Side-chain swaps in a minibinder against a putative pre-16S rRNA nuclease

The target was a putative pre-16S rRNA nuclease from Actinomycetota, possibly a single domain of it.

Target sequence: MRALCLDLGRRRIGVAVSDRSGTVASARTVLERSGSRERDYRRIAALVREEEAEIVVVGLPLSMNGGHGAAAKGALSEAQAIGSVVGVPVVTHDERLSTVTAERTLREAGLDGRKRRAVVDKVAAAVILQSWLDTRRSGARRSDSGASDAEAPRP

Starting binder sequence: MSPAEREARLRDLQRRAEDKFDEHMRLFKEVERAEREGSPEVERLRREKKRAFDEQFALYGEYLSV

The predicted pose of the binder on its target:
């Protein structure tokens, strides 16, 4: 199942795609926001078609305390609007619940300059997507097998 | 509400939203199949797909309100 991930930034939208099996995520592109949501969503829909994506994943920028609910609510509103336009299922992924947030933070701390910022934007979408793919794979394996002995105990 | 209770509620809402997403994905594929085969169930399946999408996003909204 080929997935496309959006990291909805204020000025830019990071884009990543998975392979056809939905196993490995890779950075794809960064879209600069045009100032028109309608135009931007049409560009996203075109990318979904071009990449033959079957699912869109949208990262939710949640703080550890949830104190920045406005940013997360804005991303949710956009994800819903995007889902009404792109013609494929849309899901959100909480960036706090994975190792992607820690790795992203460490990479940003070690980077400076404009070129490194562009790399961070592309990589962030790929790390979010990889986190979501790994979470679904673990959940699907547990459901299919019905066994928990091969995995860590559930929390 | 304690932090532990709040976190448990957030995990429950996320799980329920993921279940609705999985339902929406199944219905999406069922609608595509029904459209391809000319099934008389297409309209009913489309309504169920939209309902699953709306419920999924209602759960996301509830998650953000906790």
């Amino acid at each position: 199942m080929r997935a496309l991930c959006l990291d909805l930034g204020r000025r830019r939208i990071g884009v990543a795609v998975s392979d056809r099996s939905g196993t490995v995520a890779s950075a794809r592109t960064v879209l600069e926001r045009s100032g028109s949501r309608e135009r931007d969503y049409r560009r996203i829909a075109a990318l979904v078609r071009e990449e033959e994506a079957e699912i869109v994943v949208v990262g939710l920028p949640l703080s550890m305390n949830g104190g920045h609910g406005a940013a997360a609510k804005g991303a949710l509103s956009e994800a819903q609007a995007i889902g009404s336009v792109v013609g494929v299922p849309v899901v959100t992924h909480d960036e706090r619940l994975s190792t992607v947030t820690a790795e992203r933070t460490l990479r940003e701390a070690g980077l400076d300059g404009r070129k490194r910022r562009a790399v961070v934007d592309k990589v962030a979408a790929a790390v979010i997507l990889q986190s979501w793919l790994d979470t679904r794979r673990s959940g699907a394996r547990r459901s299919d097998s019905g066994a928990s002995d091969a995995e860590a105990p559930r929390p | 509400m304690s932090p532990a209770e709040r976190e448990a509620r957030l995990r429950d809402l996320q799980r329920r939203a993921e279940d609705k997403f999985d339902e929406h994905m199944r219905l999406f594929k069922e609608v595509e199949r029904a459209e391809r085969e000319g099934s008389p169930e297409v309209e009913r399946l489309r309504r169920e797909k939209k309902r699953a999408f709306d419920e999924q996003f209602a759960l996301y909204g509830e998650y953000l309100s906790v």

All structures and binding effects described here came from computation, not from measurement.

Trial 1. The K49->Y variant was predicted to be a weaker binder than the running best, here the starting design. K49, in the binder's second helix, had made no lasting contact with the target. The tyrosine variant could not be placed with confidence, so contacts offered no explanation. K49 stayed.

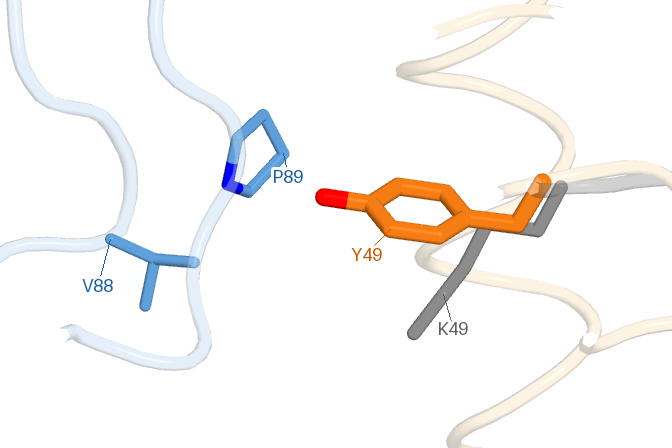
K49->Y beside target V88 and P89, with the old side chain gray, the new one orange and target residues blue. Dashes in these pictures mark polar contacts in a single prediction; the text follows the consensus of the predictions, so the two can differ.

Trial 2. The predicted outcome of M25->V for engagement of the target was an improvement. In the binder's first helix, methionine had reached target M1, I55 and P89. Valine kept only P89, and the binder shifted position. A compact hydrophobic side chain may have let the helix settle more favorably. V25 was carried forward.

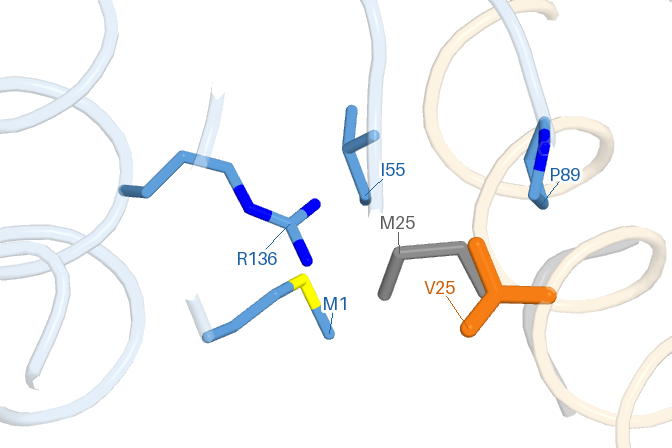
M25->V with target M1, I55, P89 and R136.

Trial 3. When H24->T was made, the binder was expected to bind better. Histidine in the first helix had rested against target P89, which threonine merely grazed, while binder F57 gained contact with target V90. Less bulk near P89 perhaps let the other helix fit more closely. T24 joined V25 in the running best.

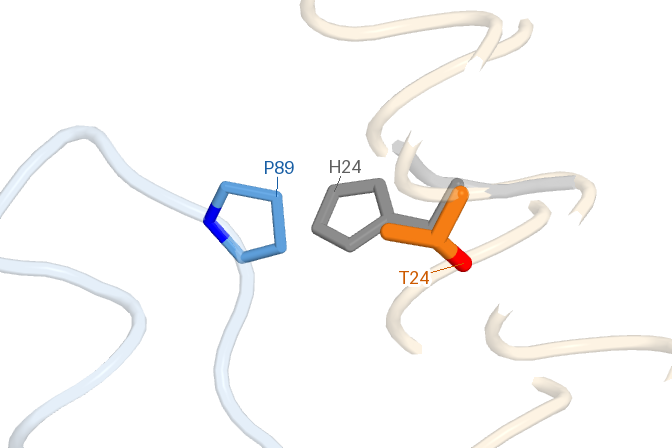
H24->T with target P89.

Trial 4. The F57->M variant was predicted to be a much weaker binder than the running best. From the second helix, F57 had covered L76, A79 and Q80 on a target helix and V90 on a strand. Methionine yielded no reliable placement, suggesting that hydrophobicity alone could not replace the broad, rigid ring. F57 was retained.

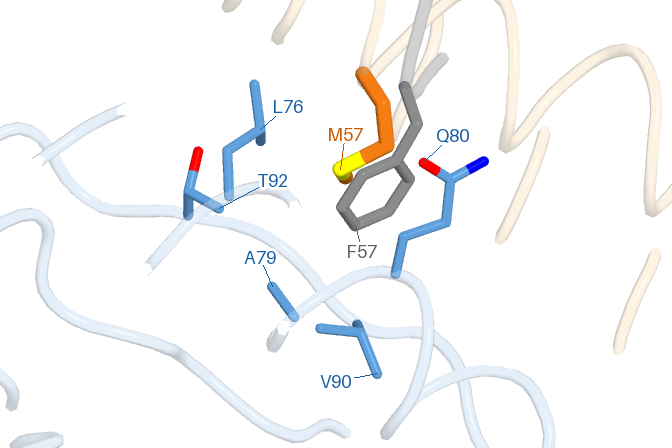
F57->M with target L76, A79, Q80, V90 and T92.

Trial 5. The computed outcome of Y63->N was a large loss. Near the end of the second helix, Y63 had lain against target H68, whereas asparagine only brushed target R96. Binder L64 also lost contact with H68, although F57 gained target T92. The tyrosine may have helped seat this end of the helix, and it stayed.

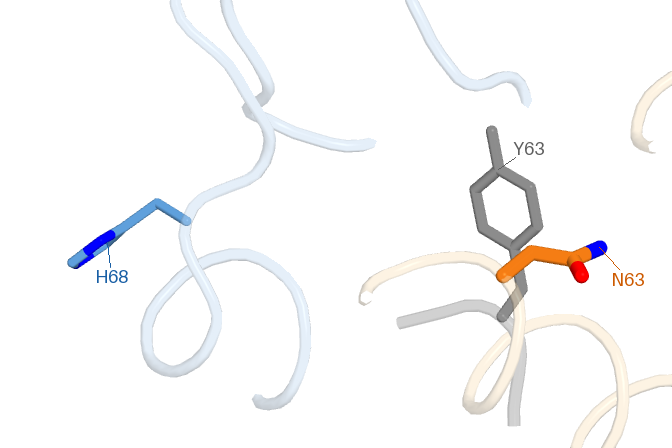
Y63->N with target H68.

Trial 6. With Y60->F, the binder was expected to bind much worse. Y60, in the second helix, had contacted target L76, V91 and T92. Phenylalanine kept L76 and V91 but lost T92. One possible reading was that a bulky ring suited this site poorly without its hydroxyl. The swap was dropped.

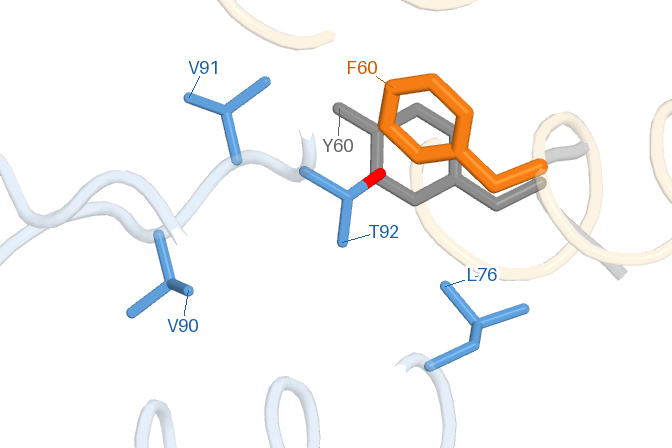
Y60->F with target L76, V90, V91 and T92.

Trial 7. The F28->Y variant was about equal to the running best in predicted binding. Both rings sat in the first helix against the target loop of G87, V88 and P89, which apparently tolerated the added hydroxyl. Binder L64 lost its packing and backbone hydrogen bond with target H68, at no evident net cost. F28 remained.

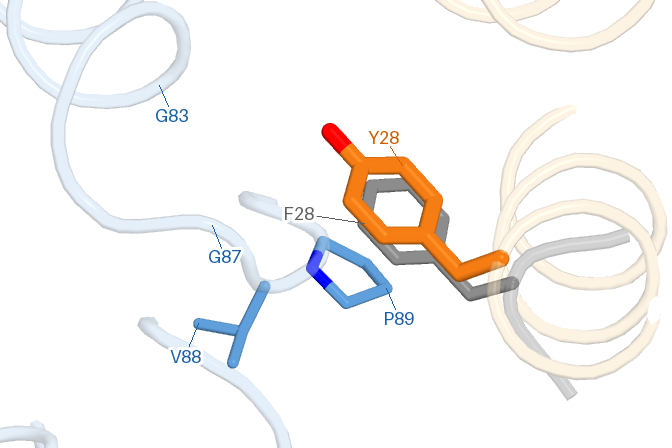
F28->Y with target G83, G87, V88 and P89.

Trial 8. The predicted outcome of F57->I was a large loss. The ring had spanned target L76, A79, Q80 and V90, and the isoleucine variant had no dependable bound structure. Neither a flexible nor a branched aliphatic side chain had substituted for it, pointing to a need for its size and flat shape. F57 was kept.

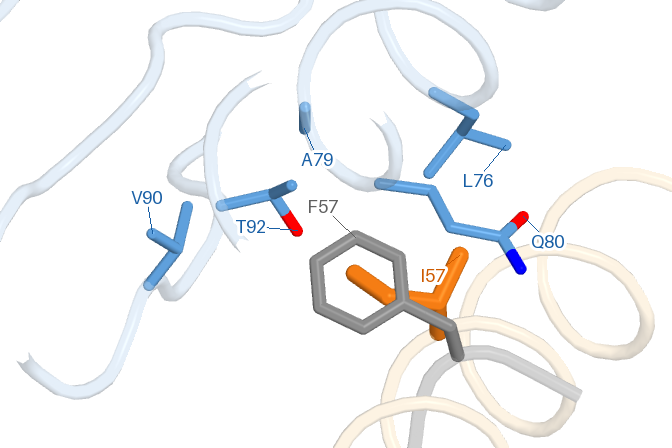
F57->I with target L76, A79, Q80, V90 and T92.

Trial 9. Once R6->E was made, the binder was expected to bind worse. Early in the first helix, arginine had just reached target G66 and H68, and glutamate made no persistent contact. The charge reversal may have mattered, but such faint contacts did not establish a cause. R6 stayed.

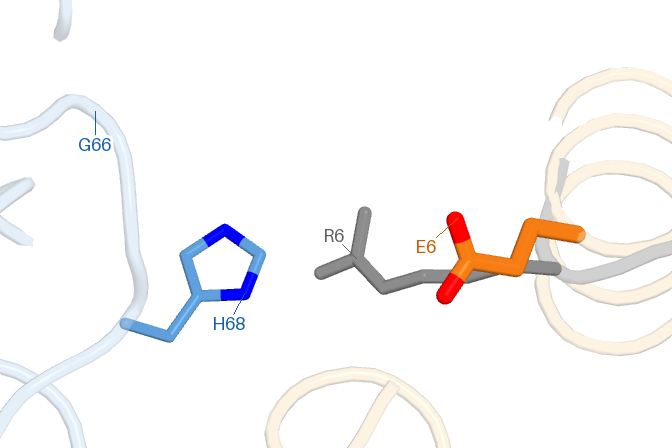
R6->E with target G66 and H68.

Trial 10. The Y60->M variant was predicted to be a much stronger binder than the running best. Methionine kept target L76 but gave up V91 and T92, and binder L64 lost its backbone hydrogen bond to target H68. These losses did not explain the gain. Since phenylalanine had also lost T92 and fared badly, the advantage plausibly lay in a slimmer, flexible chain adapting to L76. M60 was carried forward.

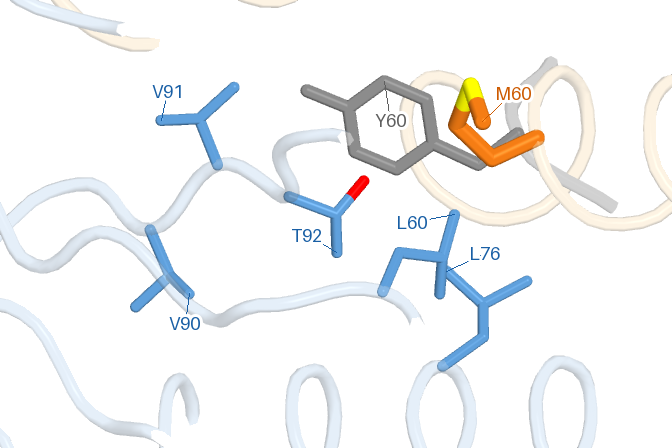
Y60->M with target L60, L76, V90, V91 and T92.

Trial 11. The computed outcome of K49->Y, now alongside V25, T24 and M60, was a large loss. As before, the lysine had no stable target contact and the variant could not be positioned reliably. Contacts again gave no reason, and K49 remained.

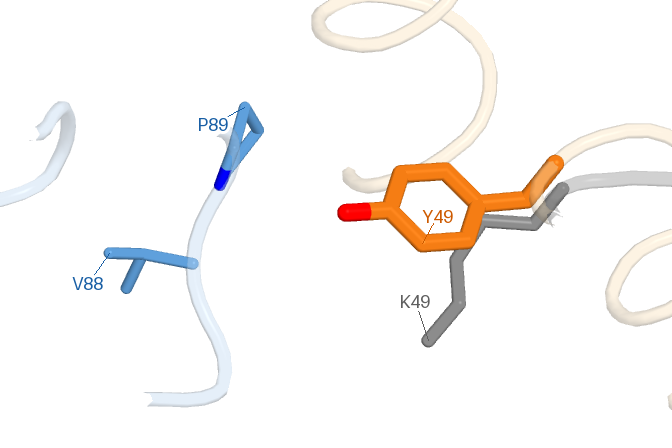
K49->Y with target V88 and P89.

Trial 12. When Q56->E was made, the binder was expected to bind much worse. Q56, in the second helix, had hydrogen-bonded to the backbone of target V90. Glutamate only skimmed V90 and V91, and the binder moved. Glutamine's amide can donate a hydrogen bond to a backbone carbonyl, whereas a charged carboxylate cannot, which probably accounted for the loss. Q56 was retained.

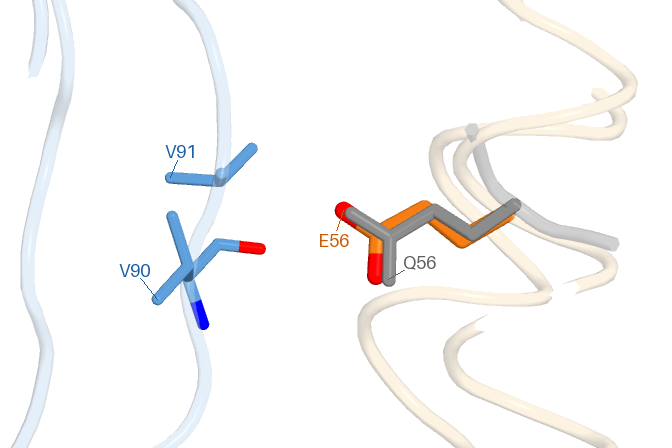
Q56->E with target V90 and V91.

Trial 13. The K29->W variant was predicted to be a much weaker binder than the running best. Lysine in the first helix had lightly touched target M1, and tryptophan lightly touched target E54 instead. The large ring found no real packing surface, though that alone did not explain so large a loss. K29 stayed.

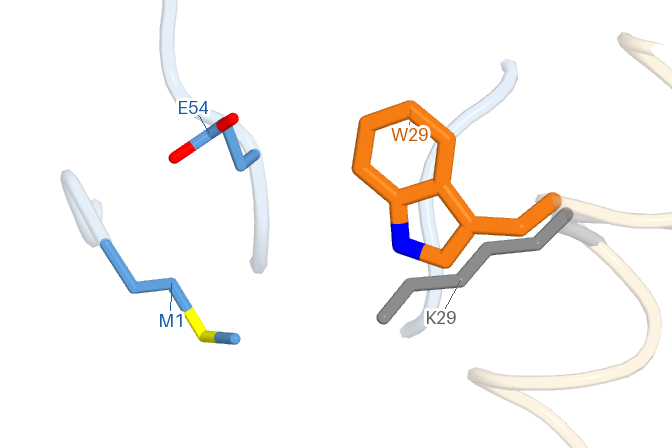
K29->W with target M1 and E54.

Trial 14. The predicted outcome of Y63->M was a large loss. In this running best, Y63 only grazed target L62. Methionine held no steady contact, and the binder shifted. Together with the asparagine result, this suggested that tyrosine helped orient the binder more than its light contact implied. Y63 was kept.

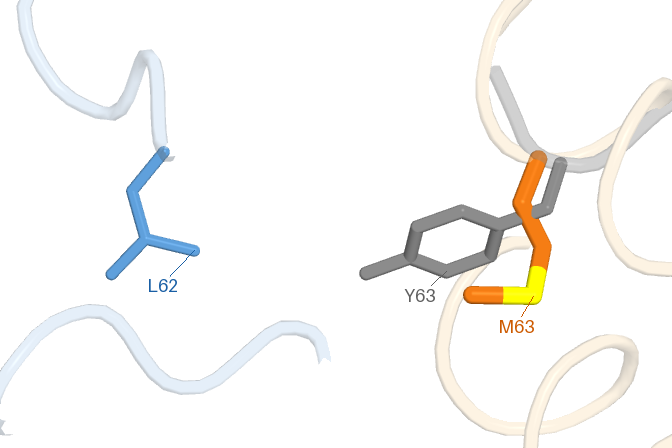
Y63->M with target L62.

Trial 15. With D22->E, the binder was expected to bind about equally well. Both acids formed a salt bridge from the first helix to target R136, and with glutamate binder L64 regained its backbone hydrogen bond to target H68. The long, flexible arginine could presumably accommodate either length. D22 remained.

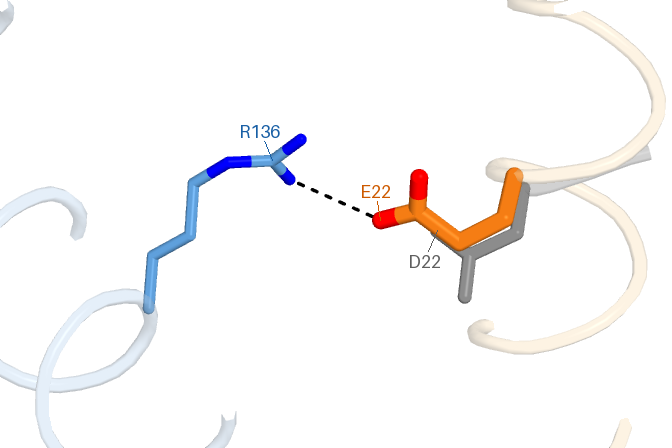
D22->E with target R136.

Trial 16. The L64->M variant was predicted to be a weaker binder than the running best. At the end of the second helix, leucine had packed against target A72, K73 and L76. Methionine kept A72 and K73 and added L62 and H68, including a backbone hydrogen bond to H68, but lost L76. The new loop contacts apparently did not compensate for leucine's fit against the target helix. L64 stayed.

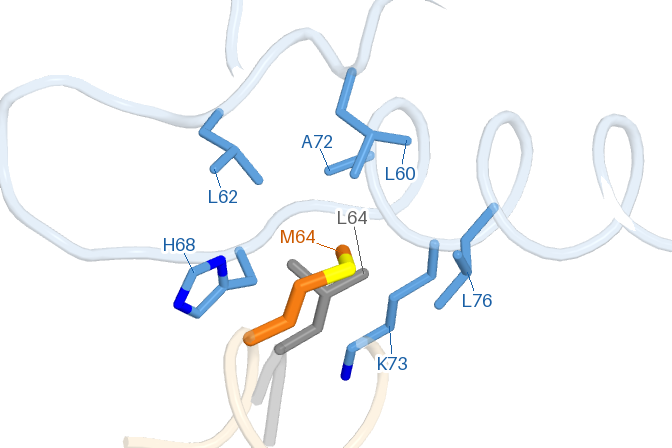
L64->M with target L60, L62, H68, A72, K73 and L76.

The best design overall emerged from trial 10 and carried H24->T, M25->V and Y60->M. It was predicted to bind far better than the starting design, with a confidently modelled interface.

Final binder sequence: MSPAEREARLRDLQRRAEDKFDETVRLFKEVERAEREGSPEVERLRREKKRAFDEQFALMGEYLSV

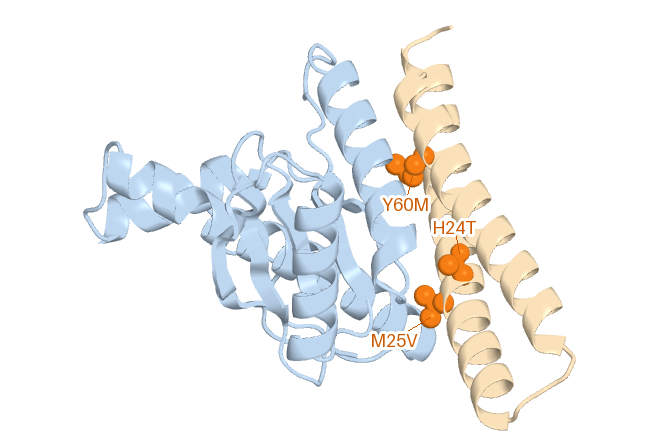
The final complex, with the target pale blue, the binder pale orange and side chains differing from the start as orange spheres.

The predictions favored a largely hydrophobic interface with well-placed polar partners. On the binder's first helix, they favored small side chains at 24 and 25 near target P89, phenylalanine or tyrosine at 28 against G87 to P89, and either acid at 22 for R136. Binder F21 contacted target I55 and P89 to V91, and F53 contacted Q80 and G83, but neither was varied.

On the second helix, the predictions favored glutamine at 56 for the target's V90 backbone, tyrosine at 63, and phenylalanine at 57, methionine at 60 and leucine at 64, which all met target L76. They disfavored aliphatic replacements at 57, phenylalanine at 60, glutamate at 6 or 56, and the aromatics tried in place of the peripheral lysines 29 and 49. Fit appeared to matter more than reach, since every retained swap reduced that residue's own contact with the target.